A minibinder against a pentapeptide repeat-containing protein

A surface that mixes hydrocarbon side chains, charges and exposed backbone poses a problem of exchange. A partner gains by displacing water from the nonpolar groups, but must compensate the polar groups it covers along the way. The site considered here, on a pentapeptide repeat-containing protein from Chlorophyta, is such a surface, formed mostly of loops and strands. All structures and outcomes below are computed rather than measured.

The target, possibly one domain of the full protein: MRLPPIDTDPNRCERAFVGNTIGQANAVSDRVLDLRKCDLAKTDMSTKTLSGALMVNTNAKDANMRETVMSKVYAPDANFSGVDFTNAVIDRATFDGSDMIGTNFTNAVITGVSFENVDLTNADFTDALVGKEDVKRLCENSTVVDETRMQVGCRN

The starting binder: MKKVKTVKASDQEIIDLVKDKKVELVALGLDYVELEDEETGEIYRFEISKELFEELKKLLRERR

In the starting model, the binder's first strand sets Leu25 against target Leu129 and Gly131, and Leu28 against target Val109. From its second strand, Tyr32 hydrogen-bonds to target Asp91 and Arg92, and Glu36 forms a salt bridge with target Lys132. Its second helix brings Phe53, Lys57 and Leu60 onto target Val89, Val109 and Leu129, respectively. Every substitution is in the binder, and each mutant is made from and compared with the best design so far, the incumbent.

Together, p.Leu28Glu and p.Arg64Gln are expected to weaken the complex greatly. In the incumbent, Leu28 covers target Val109 and hydrogen-bonds through its backbone to target Thr111, while Arg64 bonds to the backbone of target Val152. The mutant cannot be placed reliably. Stripping water from a carboxylate beside a valine is a plausible cost, but the two substitutions cannot be separated here.

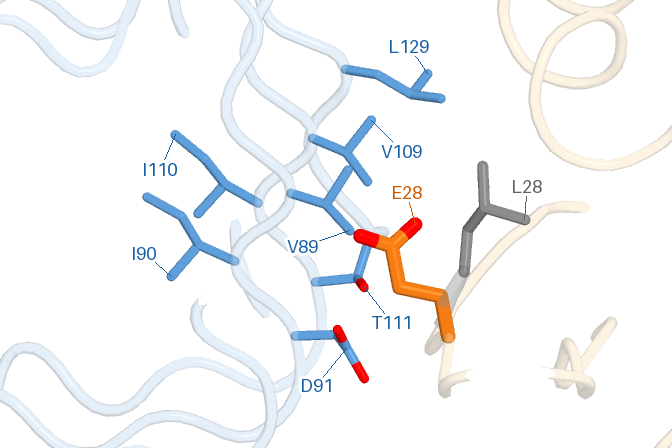
The p.Leu28Glu site overlaid on the incumbent's pose, with the old side chain gray, the new one orange, and target residues including Val109 and Thr111 blue. Dashes in these pictures mark polar contacts in a single prediction; the discussion ignores those that don't recur across predictions.

In this binder, p.Leu25Ser with p.Leu60Phe reduces predicted binding. Both original leucines rest on target Leu129, and no dependable arrangement emerges for their replacements. Serine may cover too little of that surface, or the rigid phenyl ring may fit it poorly.

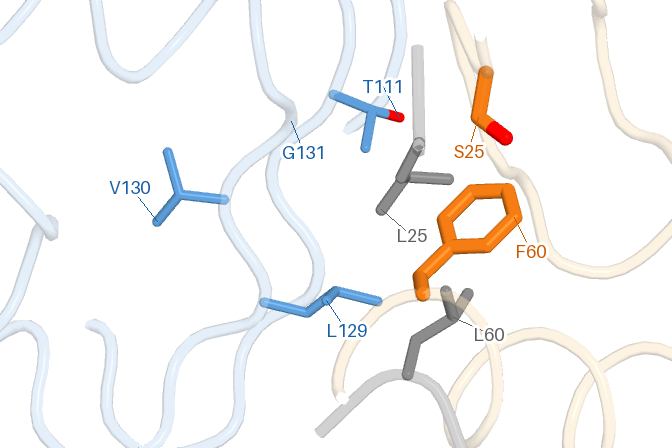
The substitutions p.Leu25Ser and p.Leu60Phe, with target Thr111, Leu129, Val130 and Gly131.

It seems from the prediction that the mutant carrying p.Val26Ile and p.Leu28His binds far less strongly than the incumbent. Binder Val26 only grazes target Thr111, Gly131 and Asp134, whereas Leu28 lies against Val109. Suspicion therefore falls on the polar imidazole, although the mutant's position is too uncertain to confirm this.

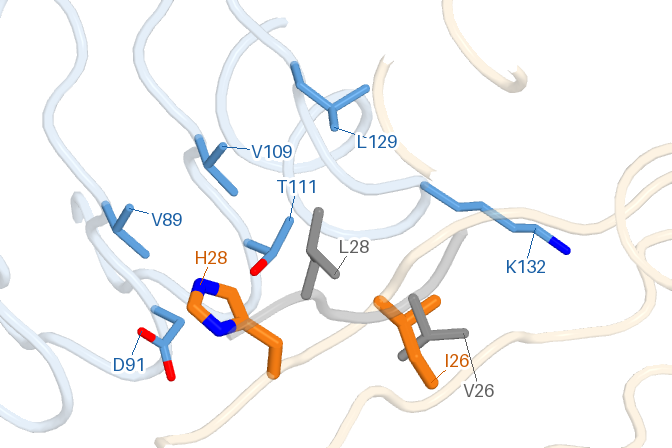
The substitutions p.Val26Ile and p.Leu28His overlaid on the incumbent's pose, near target Val109, Thr111 and Lys132.

The substitution p.Lys2His gives essentially no change in predicted binding. Lys2, in a binder loop, lies near the like charge of target Lys132, and histidine makes no lasting contact. The repulsion removed is presumably minor, and the lysine stays.

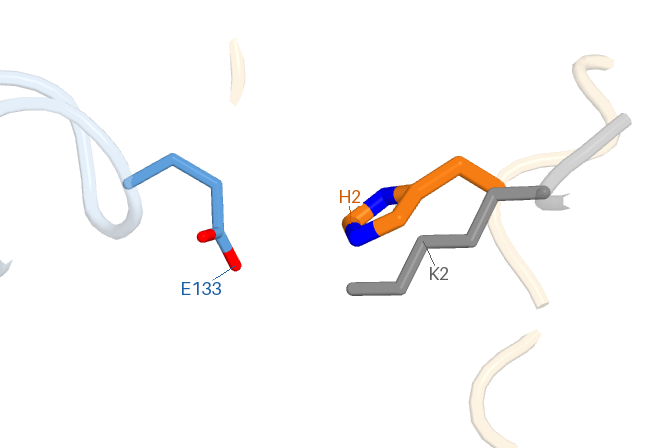
The substitution p.Lys2His, with target Glu133.

A single change is made, p.Leu25Gln, and the computed outcome is a decline. Leucine packs against target Leu129 and Gly131 and shares a main-chain hydrogen bond with Lys132. Glutamine merely brushes this region, and binder Tyr32 also loses its bond to target Asp91. The leucine side chain may help seat the strand so that polar contacts can form.

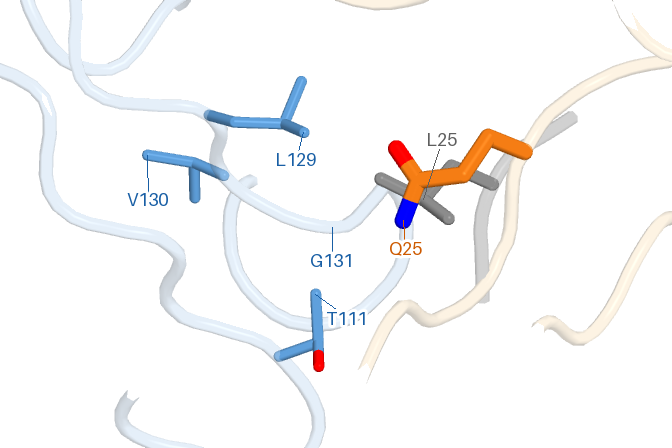
The substitution p.Leu25Gln, with target Thr111, Leu129 and Gly131.

The pair p.Leu28Gln and p.Leu30Lys is expected to weaken the complex severely. It replaces the leucines that cover target Val109 and, from a binder loop, target Val69. No trustworthy model of the new interface results, but an amide and a charged amine are probably poor replacements against two valines.

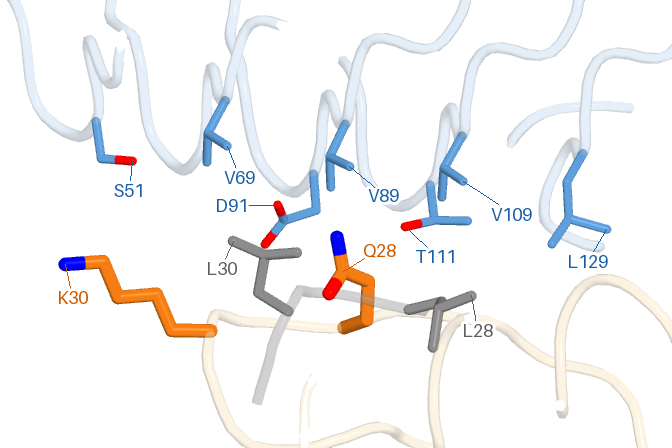
The substitutions p.Leu28Gln and p.Leu30Lys overlaid on the incumbent's pose, near target Val69, Val89 and Val109.

In this binder, p.Ala27Pro sharply reduces modelled binding. Ala27 has only glancing contact with target Thr111, yet the mutant finds no convincing placement. Proline lacks an amide hydrogen and restricts backbone rotation, so it likely distorts the strand that carries Leu25 and Leu28.

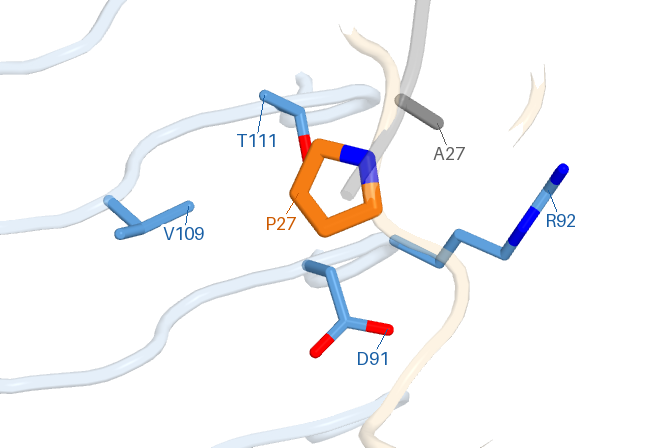
The substitution p.Ala27Pro overlaid on the incumbent's pose, near target Arg92 and Thr111.

The p.Leu25Met mutant seems, by computation, to bind about as strongly as the incumbent. Methionine lies against target Thr111 and Gly131, where leucine engages Leu129, Gly131 and the Lys132 backbone. A flexible nonpolar chain apparently finds comparable packing, and Leu25 is retained.

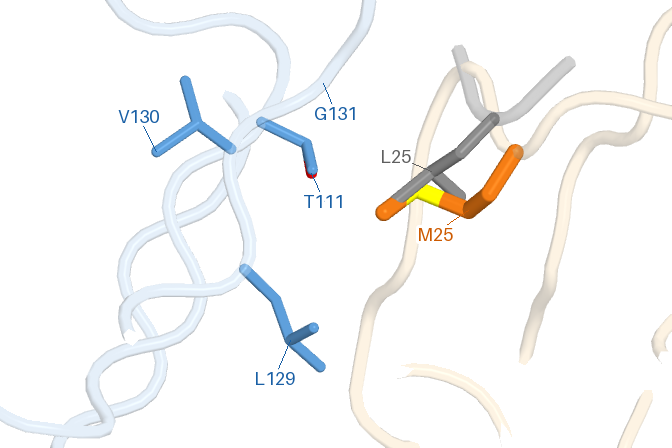
The substitution p.Leu25Met, with target Thr111, Leu129 and Gly131.

Combining p.Leu25Glu and p.Ala27Gln gives no appreciable change in predicted binding. Glutamate gives up the leucine's packing and main-chain bond, and binder Glu36 loses its salt bridge to target Lys132. Gln27, however, reaches target Arg92 and Thr111, and binder Lys57 gains a bond to the backbone of target Asn107. Gains and losses may cancel, and neither substitution is kept.

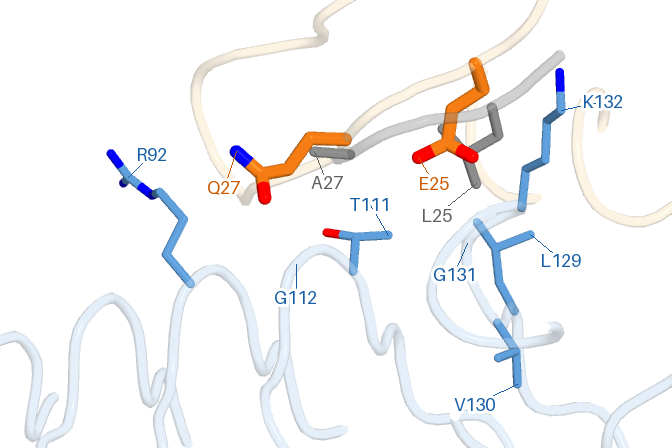
The substitutions p.Leu25Glu and p.Ala27Gln, with target Arg92, Thr111, Gly131 and Lys132.

Two changes are made, p.Leu25Thr and p.Phe53Ile, and the computed outcome is a steep decline. The original residues cover target Leu129 and Val89, respectively. Both replacements are smaller and branch next to the backbone, so they may fall short of those partners, though no reliable structure shows it.

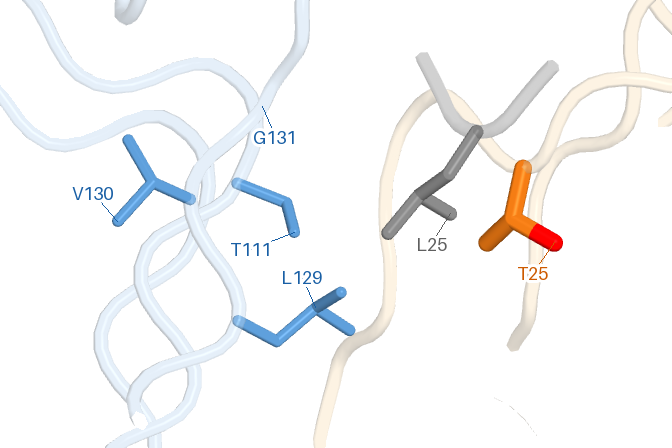
The substitution p.Leu25Thr, with target Thr111, Leu129 and Gly131.

On the second helix, p.Lys57Tyr is expected to weaken the complex. Tyrosine keeps the lysine's contact with target Val109, adds Leu129 and bonds to the Asn107 backbone, while binder Arg61 loses its bond to the backbone of target Asp127. The ring may disturb its neighbours, but the contacts alone do not explain the loss.

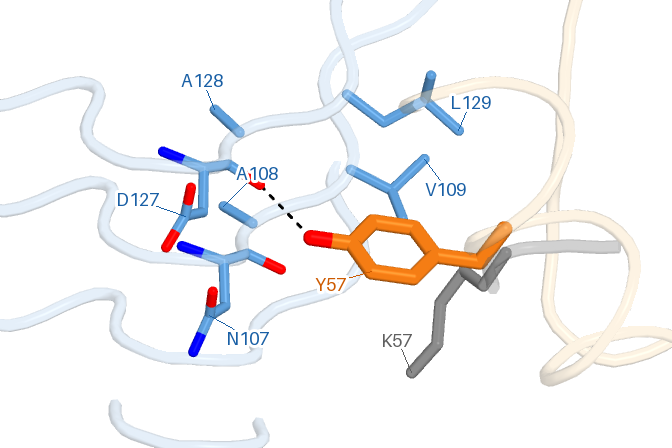
The substitution p.Lys57Tyr, with target Asn107, Val109, Asp127 and Leu129.

In this binder, p.Arg64Gln alone boosts predicted binding. The terminal arginine bonds to the backbone of target Val152, whereas glutamine bonds to the backbone of Ala128 and Val130 and leans on Leu129. An amide both donates and accepts hydrogen bonds, which probably suits this exposed loop. The mutant becomes the incumbent, and the result points to Glu28 as the liability in the first mutant.

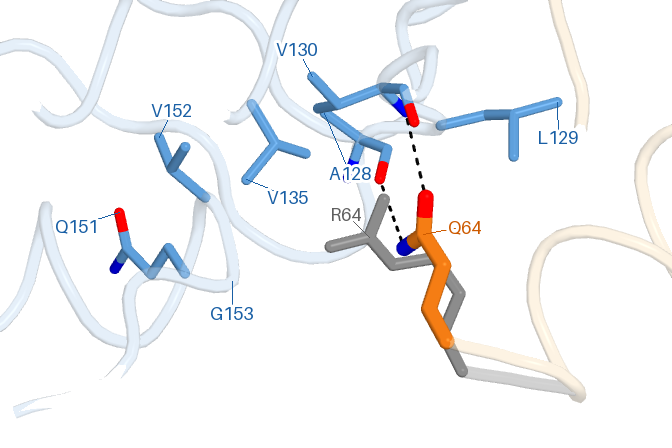
The substitution p.Arg64Gln, with target Ala128, Leu129, Val130 and Val152.

It seems from the model that the p.Leu28Gln mutant binds less strongly than this new incumbent. The backbone bond to target Thr111 survives, but packing against Val109 disappears. A new bond from binder Lys57 to the backbone of target Asn107 does not make up the difference, suggesting that nonpolar cover at position 28 matters in itself.

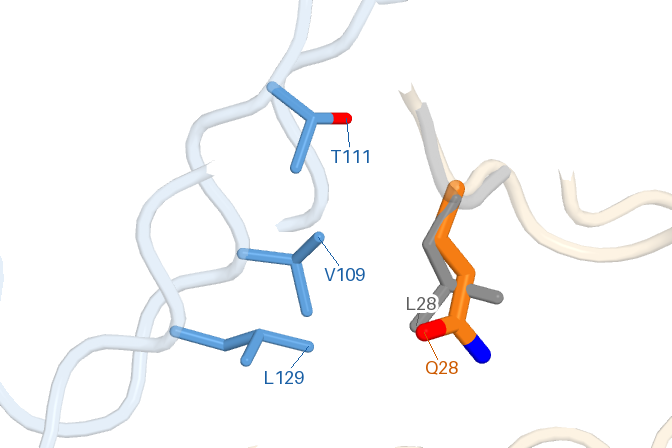
The substitution p.Leu28Gln, with target Val109, Thr111 and Leu129.

The substitution p.Gly29Gln gives a far worse predicted binder. Gly29, in the first strand, scarcely meets target Val89 and Asp91. Glutamine presses on Asp91, while the incumbent's salt bridge from Glu34 to target Arg92 and its bond from Gln64 to target Val130 both vanish. Glycine may allow a close approach that a side chain obstructs.

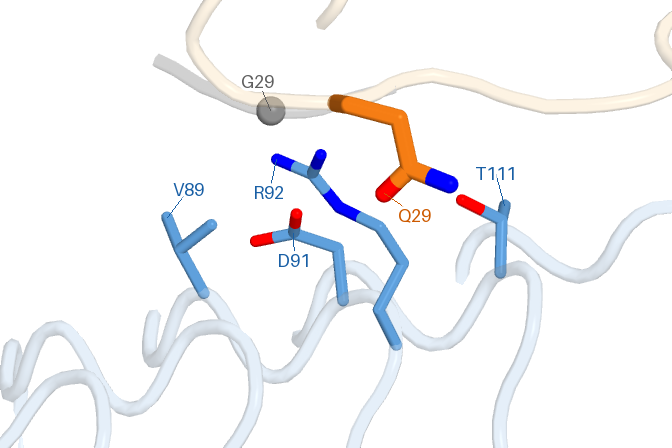
The substitution p.Gly29Gln, with target Val89, Asp91 and Arg92.

A change is made in the second helix, p.Phe53Leu, and computed binding declines. The incumbent's ring spans target Val89 and Val109, but leucine holds no steady contact. Target Leu129 exchanges binder Leu25 and Gln64 for Lys57 and Arg61, and the binder's Glu34 salt bridge is lost. The interface appears to shift without the ring's support.

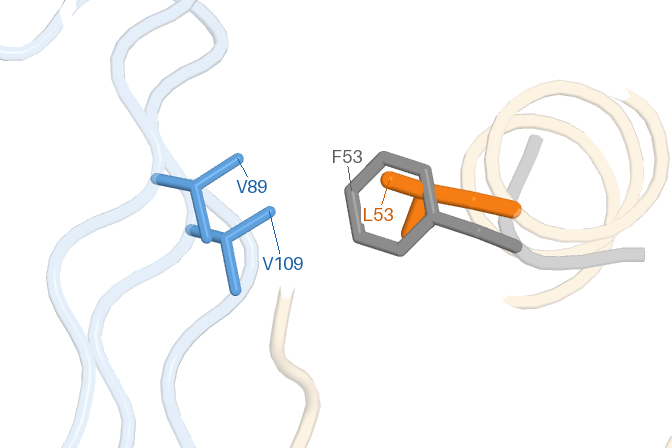
The substitution p.Phe53Leu, with target Val89 and Val109.

In the first strand, p.Ala27Leu is expected to strengthen the complex. Alanine hardly reaches target Arg92 and Thr111, and leucine packs against both. These polar residues offer methylene and methyl groups, and covering them apparently outweighs the loss of the binder's Glu34 salt bridge to Arg92. Leu27 is carried forward with Gln64.

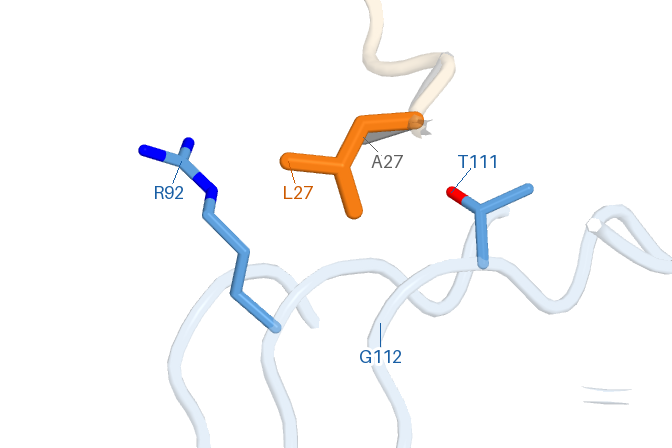
The substitution p.Ala27Leu, with target Arg92, Thr111 and Gly112.

In this binder, p.Gly29Lys with p.Arg61Gly greatly reduces predicted binding. The incumbent's Arg61 bonds to target Asn107 and rests on Asp127, while the mutant has no well-defined placement. Glycine removes that side chain and may loosen the helix, and lysine may crowd position 29 despite the opposite charge of target Asp91. Either could be responsible.

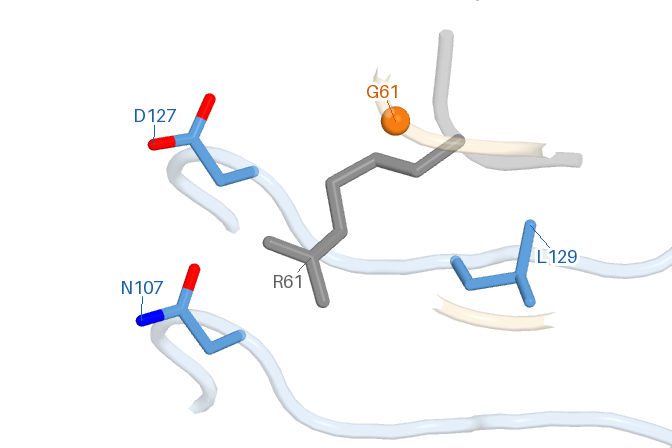
The substitution p.Arg61Gly overlaid on the incumbent's pose, near target Asn107, Asp127 and Leu129.

The mutant carrying p.Leu28Met and p.Leu30Ile seems, by prediction, to bind more strongly than the incumbent. Met28 preserves the packing on target Val109 and the backbone bond to Thr111. Ile30 only skims target Val89, where leucine covers Val69 and Val89, and binder Arg45 no longer sits near the like charge of target Arg92. Reduced repulsion may help, but the contacts explain the gain poorly and neither substitution can take sole credit. Both are kept.

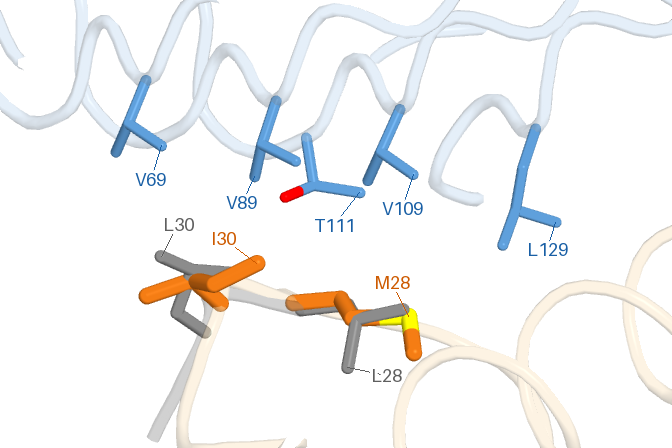
The substitutions p.Leu28Met and p.Leu30Ile, with target Val69, Val89, Val109 and Thr111.

The best design overall carries p.Ala27Leu, p.Leu28Met, p.Leu30Ile and p.Arg64Gln. Its interface is modelled with confidence, and it is predicted to bind far better than the starting binder.

Its sequence: MKKVKTVKASDQEIIDLVKDKKVELVLMGIDYVELEDEETGEIYRFEISKELFEELKKLLRERQ

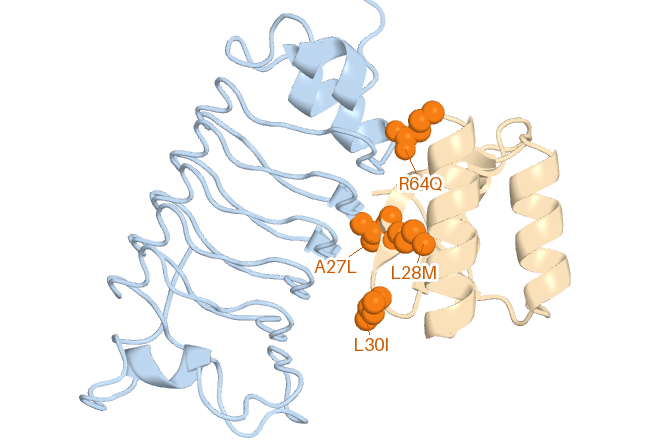
The final complex, with the target pale blue, the binder pale orange, and side chains that differ from the start as orange spheres.

Against this target, the predictions favor nonpolar cover over Val89, Val109 and Leu129, bordered by hydrogen bonds to the target's backbone. On the binder, that means leucine or methionine at positions 25 and 28, phenylalanine at 53, and leucine at 27 to reach target Arg92 and Thr111. They also favor glycine at 29, lysine over tyrosine at 57, and glutamine at 64 beside the target's Leu129 loop. Binder Tyr32, Glu36, Leu60 and Arg61 contribute further contacts, although none is tested alone. The predictions discourage polar residues at 28 and, unless offset elsewhere, at 25, along with proline at 27, a long side chain at 29 and a smaller one at 53. An added hydrogen bond is not expected to repay the loss of this central packing.